# Shaping a minibinder against a Nocardia MmcQ/YjbR protein

A tryptophan in a loop is the most distinctive residue of this site on the target, an MmcQ/YjbR family DNA-binding protein from Nocardia. Beside it lie strands bearing hydrophobic residues and arginines, and another loop presents a proline and a histidine. The starting binder has 66 residues in three helices.

Target sequence: MPAGKITPMSTTGDDVRAYALSLPETTEEFAWQMPIFRVARSLFLTLPDDETSMAVRCPVIDRDELVAAEPAKFWIAPHEANNAWVRVRLAALDDHDELRAIVLDSWKLAAPKRLLDGA

Starting binder: LPIKERFRMPKAKVRELIEKYPAHREELTELLAQADKLERDGASDAELEEAFPGVVIVIHEVEEAQ

Modelled complex:
Amino acid sequence: MPAGKITPMSTTGDDVRAYALSLPETTEEFAWQMPIFRVARSLFLTLPDDETSMAVRCPVIDRDELVAAEPAKFWIAPHEANNAWVRVRLAALDDHDELRAIVLDSWKLAAPKRLLDGA
Amino acid sequence: LPIKERFRMPKAKVRELIEKYPAHREELTELLAQADKLERDGASDAELEEAFPGVVIVIHEVEEAQ
Repeated sequence: MPAGKITPMSTTGDDVRAYALSLPETTEEFAWQMPIFRVARSLFLTLPDDETSMAVRCPVIDRDELVAAEPAKFWIAPHEANNAWVRVRLAALDDHDELRAIVLDSWKLAAPKRLLDGA
Repeated sequence: LPIKERFRMPKAKVRELIEKYPAHREELTELLAQADKLERDGASDAELEEAFPGVVIVIHEVEEAQ
């Protein structure tokens, strides 16, 4: 029986929640019944209805490159085009390392500088 | 709540912010007009679900700027 270190599981909203809440000063709140996540007072992640996707901060140039390269995974939703956010299809993510990188990058964009520099 | 009901709820907040923060009025008025158009055009539940996070994001970013 192989060691159980490899878990090629589909990413769920619970996986997103678990990792987001592990980050410093990160809290879950609800906006009209949609889970949202802030670092300190700044929004960096939403889990829309059914938690099959998430919205995360992503610079417009990087977002456009991601959407062009992997349209099954990333897209631009209505009203998000000018706000430097990207939508992510959770079931299309390769593994939890990819999930964590995407969530962490958004968190870093929203986090107060003191959390980034250790000041 | 069904998405059609949930989608209508943040629009009241957008109207409040338009009155409260003149510096954001143009952006928020356009957001509200686009949201109203989706509903007027008979957007499906899936289309409303797609648009919902963006409305919430704009609301929160305006409030965070204060």

Every structure and binding outcome here is a prediction from a modelled interface, with nothing measured. Mutations always refer to the binder.

## 1. F52L

Phe52, on helix 3, rests against the target's Trp32 and Met34. With F52L, the binder is predicted to grip about as well as the starting design. Leucine makes no steady contact, but binder Val55 and Val56 pick up target His79 and Ala31, which may compensate. The mutation is not kept.

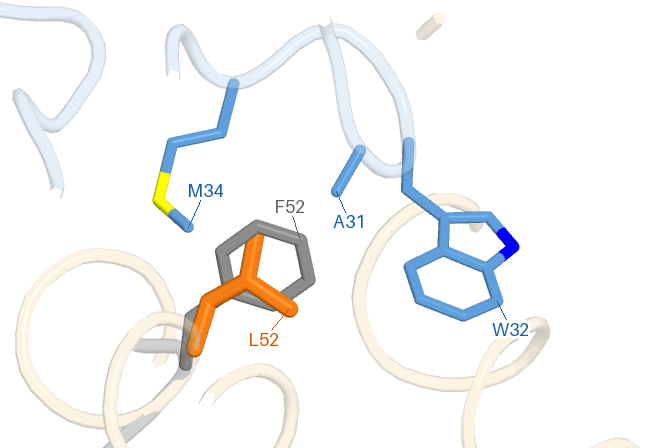
F52L near target Ala31, Trp32 and Met34, with the old side chain gray, the new one orange and target residues blue. The close-ups each come from a single predicted structure, whose polar contacts are dashed; the text follows the consensus of the predictions, so the two can differ.

## 2. L38M/V58L

Leu38 on helix 2 has no steady target contact, while Val58 on helix 3 grazes target His79 and Asn83. This variant's predicted binding is far weaker than that of the running best. No reliable pose emerges, so contacts cannot explain the loss or assign it to either mutation.

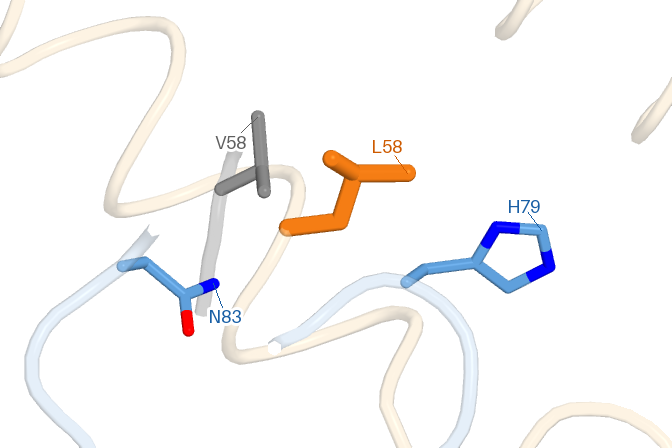
V58L beside target His79 and Asn83.

## 3. E50I

Glu50, on helix 3, hydrogen-bonds to target Trp75, lies against it and Pro78, and forms a salt bridge with Arg87. E50I leaves the predicted hold looser. Isoleucine retains the Pro78 contact and a backbone hydrogen bond to Arg87, so the cost probably comes from losing the carboxylate's interactions.

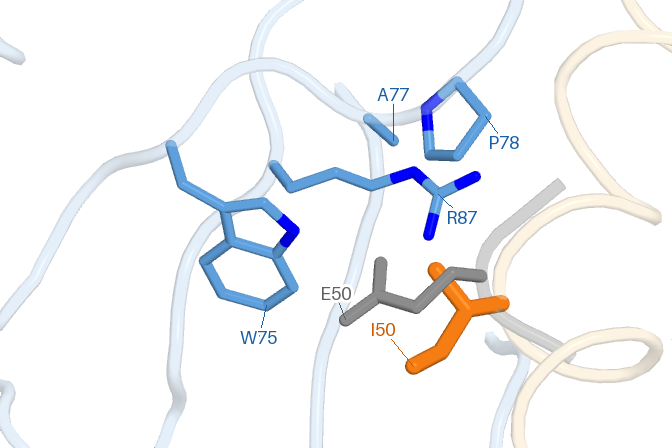
E50I among target Trp75, Ala77, Pro78 and Arg87.

## 4. E27L/L38H/E64A

On helix 2, Glu27 brushes target Asn83 and Leu38 has no steady partner. Glu64, on helix 3, pairs with target Arg38 and Arg57, touches Ser42 and hydrogen-bonds to the Leu43 backbone. With these mutations, modelled binding appears diminished.

His38 gains a hydrogen bond to target His79, but Leu27 and Ala64 make no lasting contact. Removing an acid from between two arginines is a plausible cause, though it is not isolated here.

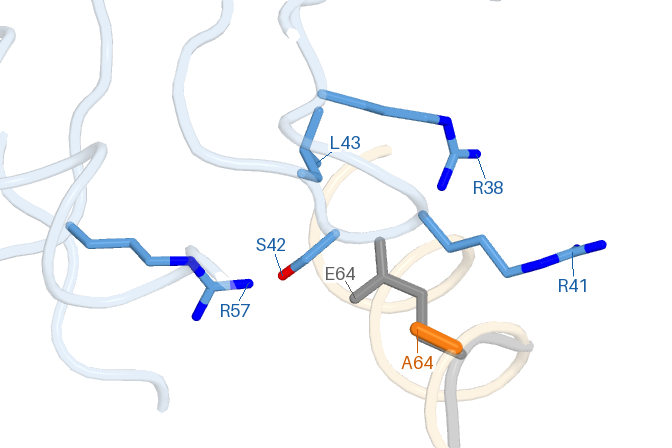
E64A with target Arg38, Ser42, Leu43 and Arg57.

## 5. F52D/E64K

This design changes Phe52, which meets target Trp32 and Met34, and Glu64, the partner of target Arg38 and Arg57. With F52D/E64K, the binder is predicted to grip far worse. Asp52 only skims Met34, while Lys64 hydrogen-bonds to target Ser42 but brings positive charge near Arg57. Both an acid in a hydrophobic patch and charge repulsion could contribute.

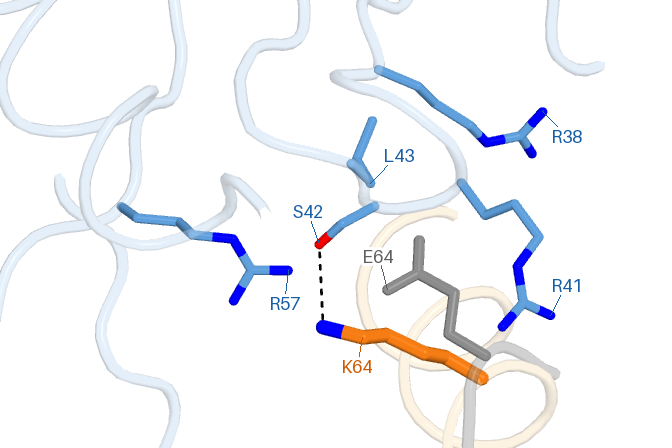
E64K with target Arg38, Ser42, Leu43 and Arg57.

## 6. E27R/E49R

Glu27 lightly touches target Asn83, and Glu49 on helix 3 sits near the similarly charged target Asp49. Computed binding for this pair is on par with the running best, still the starting design.

Arg27 hydrogen-bonds to Asn83, and Arg49 forms a salt bridge with Asp49. However, binder Leu1, Arg6 and Met9 lose contacts with target Trp32 and Gln33, perhaps cancelling the gains.

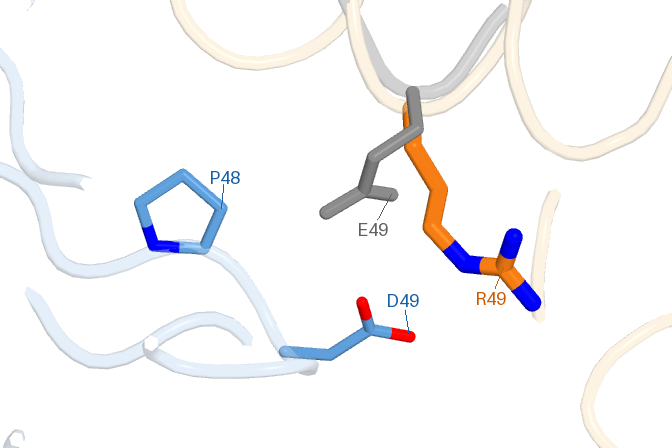
E49R near target Pro48 and Asp49.

## 7. R6E

Arg6, on helix 1, donates a hydrogen bond to the backbone of target Trp32. R6E loosens the predicted hold. Glutamate merely brushes target Gln33 and cannot donate that bond, which likely explains the loss.

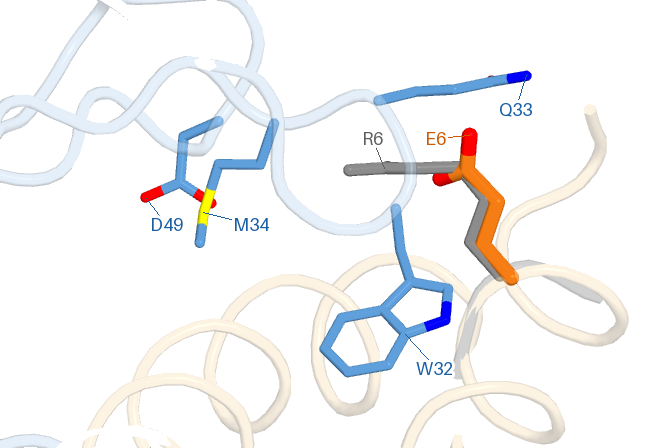
R6E with target Trp32, Gln33, Met34 and Asp49.

## 8. E64D

Glu64 reaches both Arg38 and Arg57 of the target. In the presence of E64D, modelled binding appears unaffected. The shorter acid gives up target Arg57 and Ser42 but keeps Arg38 and the Leu43 backbone. Alongside the alanine and lysine designs, this suggests that charge matters more than reach. Glu64 stays.

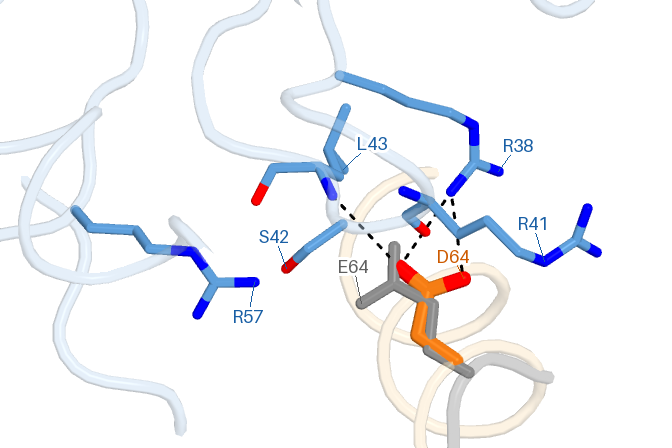
E64D with target Arg38, Ser42, Leu43 and Arg57.

## 9. L1E/H60Y

Leu1, in the opening loop, touches target Gln33 and makes a backbone hydrogen bond to it. His60, on helix 3, contacts target Ile36 and Leu43 and hydrogen-bonds to Arg38. With L1E/H60Y, the binder is predicted to grip better, and it becomes the running best.

Tyr60 lies across target Ala31, Ile36, Arg38 and Leu43, and Glu1 still touches Gln33. Both hydrogen bonds are gone, so broader packing by the larger ring is the likeliest explanation, although the mutations are not separated.

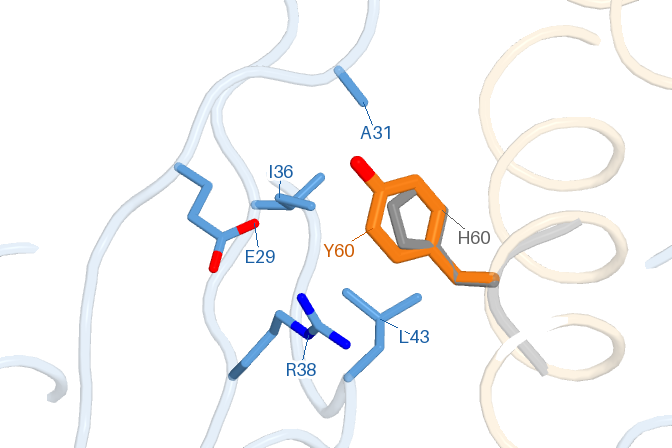
H60Y among target Ala31, Ile36, Arg38 and Leu43.

## 10. E1L/K11R/Q34F

Glu1 touches target Gln33, Lys11 on helix 1 has no steady partner, and Gln34 on helix 2 contacts and hydrogen-bonds to target His79. This variant's predicted binding is stronger than that of the running best, and all three mutations carry forward.

Leu1 regains its backbone bond, Arg11 makes no steady contact, and Phe34 covers target Pro78 and His79. Elsewhere, binder Arg6 pairs with target Asp49, and the Gly54 backbone bonds to target Glu80. Aromatic faces suit proline and histidine rings, but the credit may be shared.

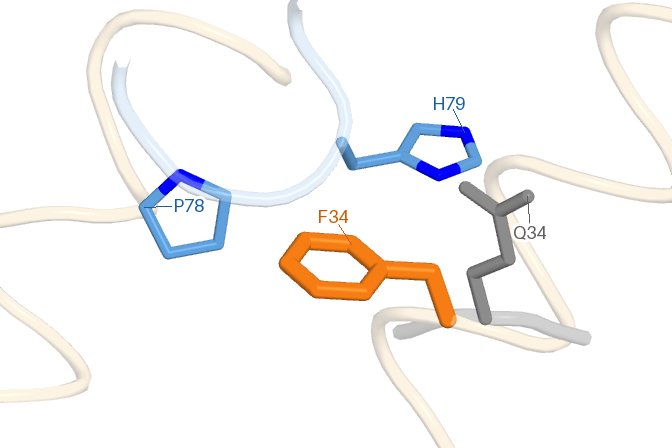
Q34F beside target Pro78 and His79.

## 11. F34P

Phe34 meets target Pro78 and His79 from within helix 2. F34P leaves the predicted hold far looser, with no dependable pose. Proline removes the aromatic face and lacks the amide hydrogen a helix uses, so it may disturb both packing and fold.

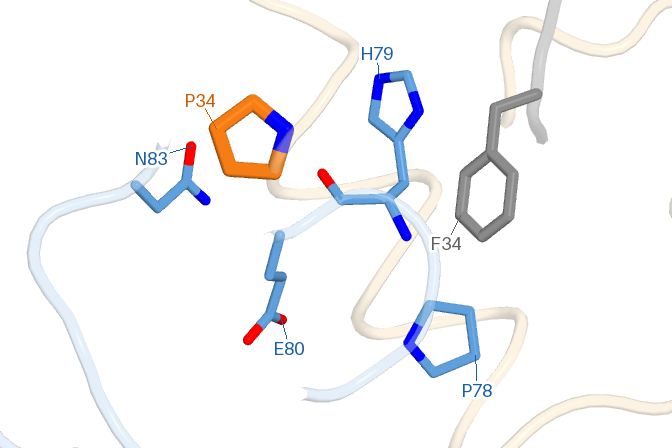
F34P laid onto the earlier design's pose, near target Pro78, His79, Glu80 and Asn83.

## 12. E61R

Glu61, on helix 3, forms a salt bridge with target Arg57 and both touches and hydrogen-bonds to Trp85. With E61R present, computed binding appears unaffected. Arg61 only grazes target Asn83, and binder Arg6 loses its salt bridge. The contacts do not explain this tolerance, and Glu61 is retained.

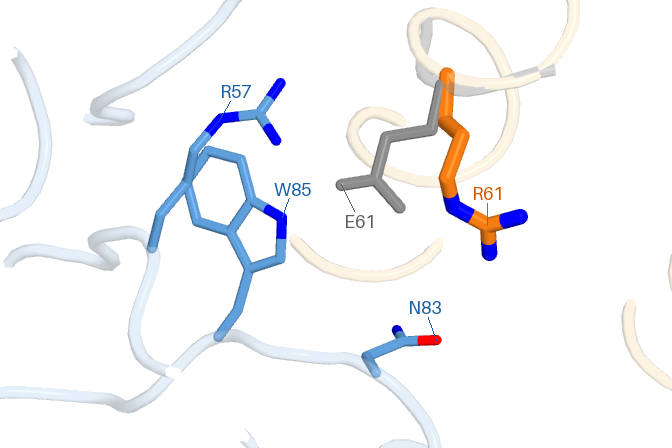
E61R near target Arg57, Asn83 and Trp85.

## 13. G54V

Gly54, on helix 3, bonds through its backbone to target Glu80. With G54V, the binder is expected to grip about the same. Valine trades that bond for packing against target His79 and Glu80, apparently an even exchange, and glycine stays.

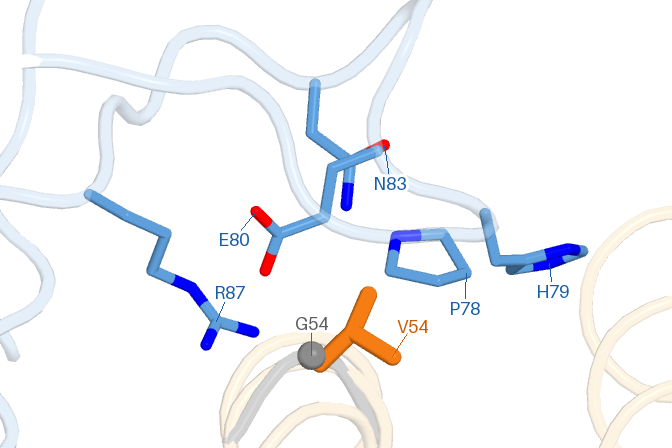
G54V with target Pro78, His79 and Glu80.

## 14. P10A

Pro10, within helix 1, leans on target Trp32. The P10A variant's predicted binding is stronger, making it the running best. Alanine keeps the contact, while binder Arg6 now also lies against Trp32 and Glu50 reaches target Ala77. Removing proline may let the helix settle better around the tryptophan.

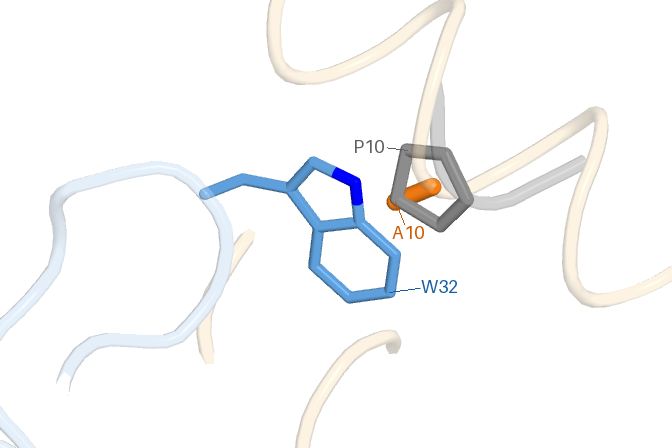
P10A beside target Trp32.

## 15. R6Y/M9W/F34L

Arg6 touches target Trp32 and Gln33, bonds to the Trp32 backbone and pairs with Asp49. Met9 on helix 1 also contacts Trp32, and Phe34 covers target Pro78 and His79. R6Y/M9W/F34L leaves the modelled hold looser.

Tyr6 and Trp9 preserve the packing, but the arginine's polar interactions vanish, Leu34 misses Pro78, and binder Leu1 leaves Gln33. Losing Arg6 fits the R6E result, though any of the three could contribute.

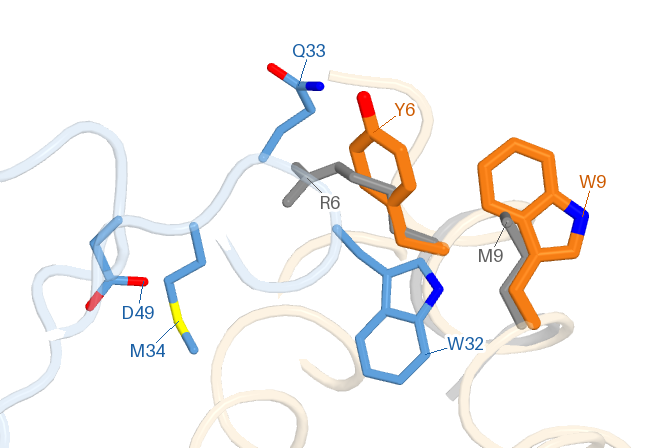
R6Y and M9W with target Trp32, Gln33, Met34 and Asp49.

## 16. A10R/L31A/F52L

Ala10 contacts target Trp32, Leu31 on helix 2 skims target His79, and Phe52 meets target Trp32 and Met34. With these mutations, predicted binding appears greatly diminished.

Arg10 still touches Trp32, Ala31 has no steady contact, and Leu52 keeps only Met34. Binder Ile57 also loses target Leu43 and Thr46. F52L alone is tolerated in the starting design, so the other mutations, or the combination in this background, probably unsettle the fit.

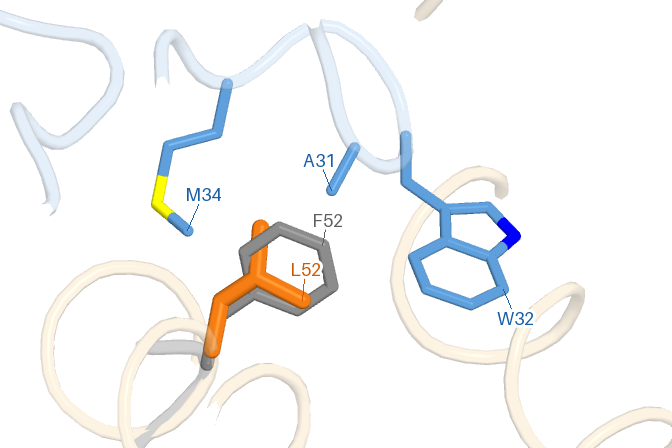
F52L near target Ala31, Trp32 and Met34.

## 17. M9Y

Met9 lies against target Trp32. With M9Y, the binder is predicted to grip about the same. Tyrosine makes the same contact, suggesting that a ring adds little here, and Met9 stays.

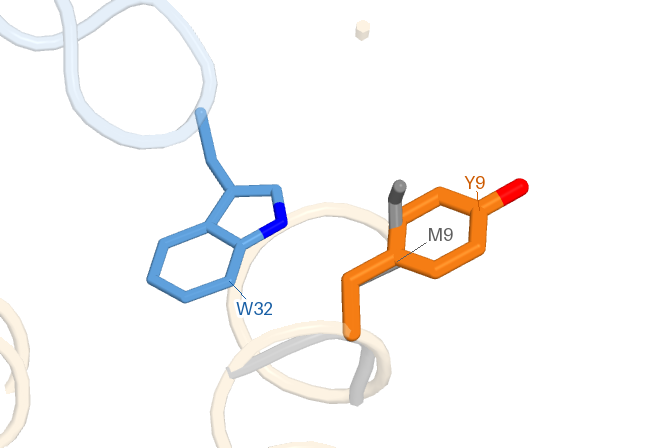
M9Y beside target Trp32.

## What this target wants

The best overall is design 14, predicted to bind far better than the start, with a confidently modelled interface. Its net mutations are P10A/K11R/Q34F/H60Y.

Final binder: LPIKERFRMARAKVRELIEKYPAHREELTELLAFADKLERDGASDAELEEAFPGVVIVIYEVEEAQ

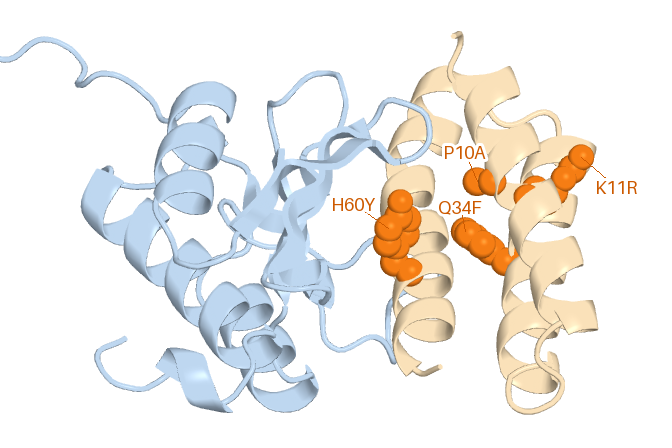
The final complex, with the target pale blue, the binder pale orange and side chains that differ from the start as orange spheres.

The predictions favor surrounding target Trp32 and Met34, here with binder Met9, Ala10, Lys13, Phe52, Pro53, Val56 and Ile59. Alanine is preferred over proline at binder position 10, and arginine at 6 supplies polar anchoring. The best model also has aromatics at 34, against target Pro78 and His79, and at 60, which joins binder Ile57 on the hydrophobic strand surface, though neither aromatic is introduced alone.

Acids are favored at binder position 50, near target Trp75 and Arg87, and at 64, facing target Arg38, where glutamate or aspartate serves. Positions 9, 54 and 61 tolerate the single mutations tried. The predictions argue against proline at 34, glutamate at 6 and isoleucine at 50 and, less cleanly, against an acid at 52 or removing the acid at 64.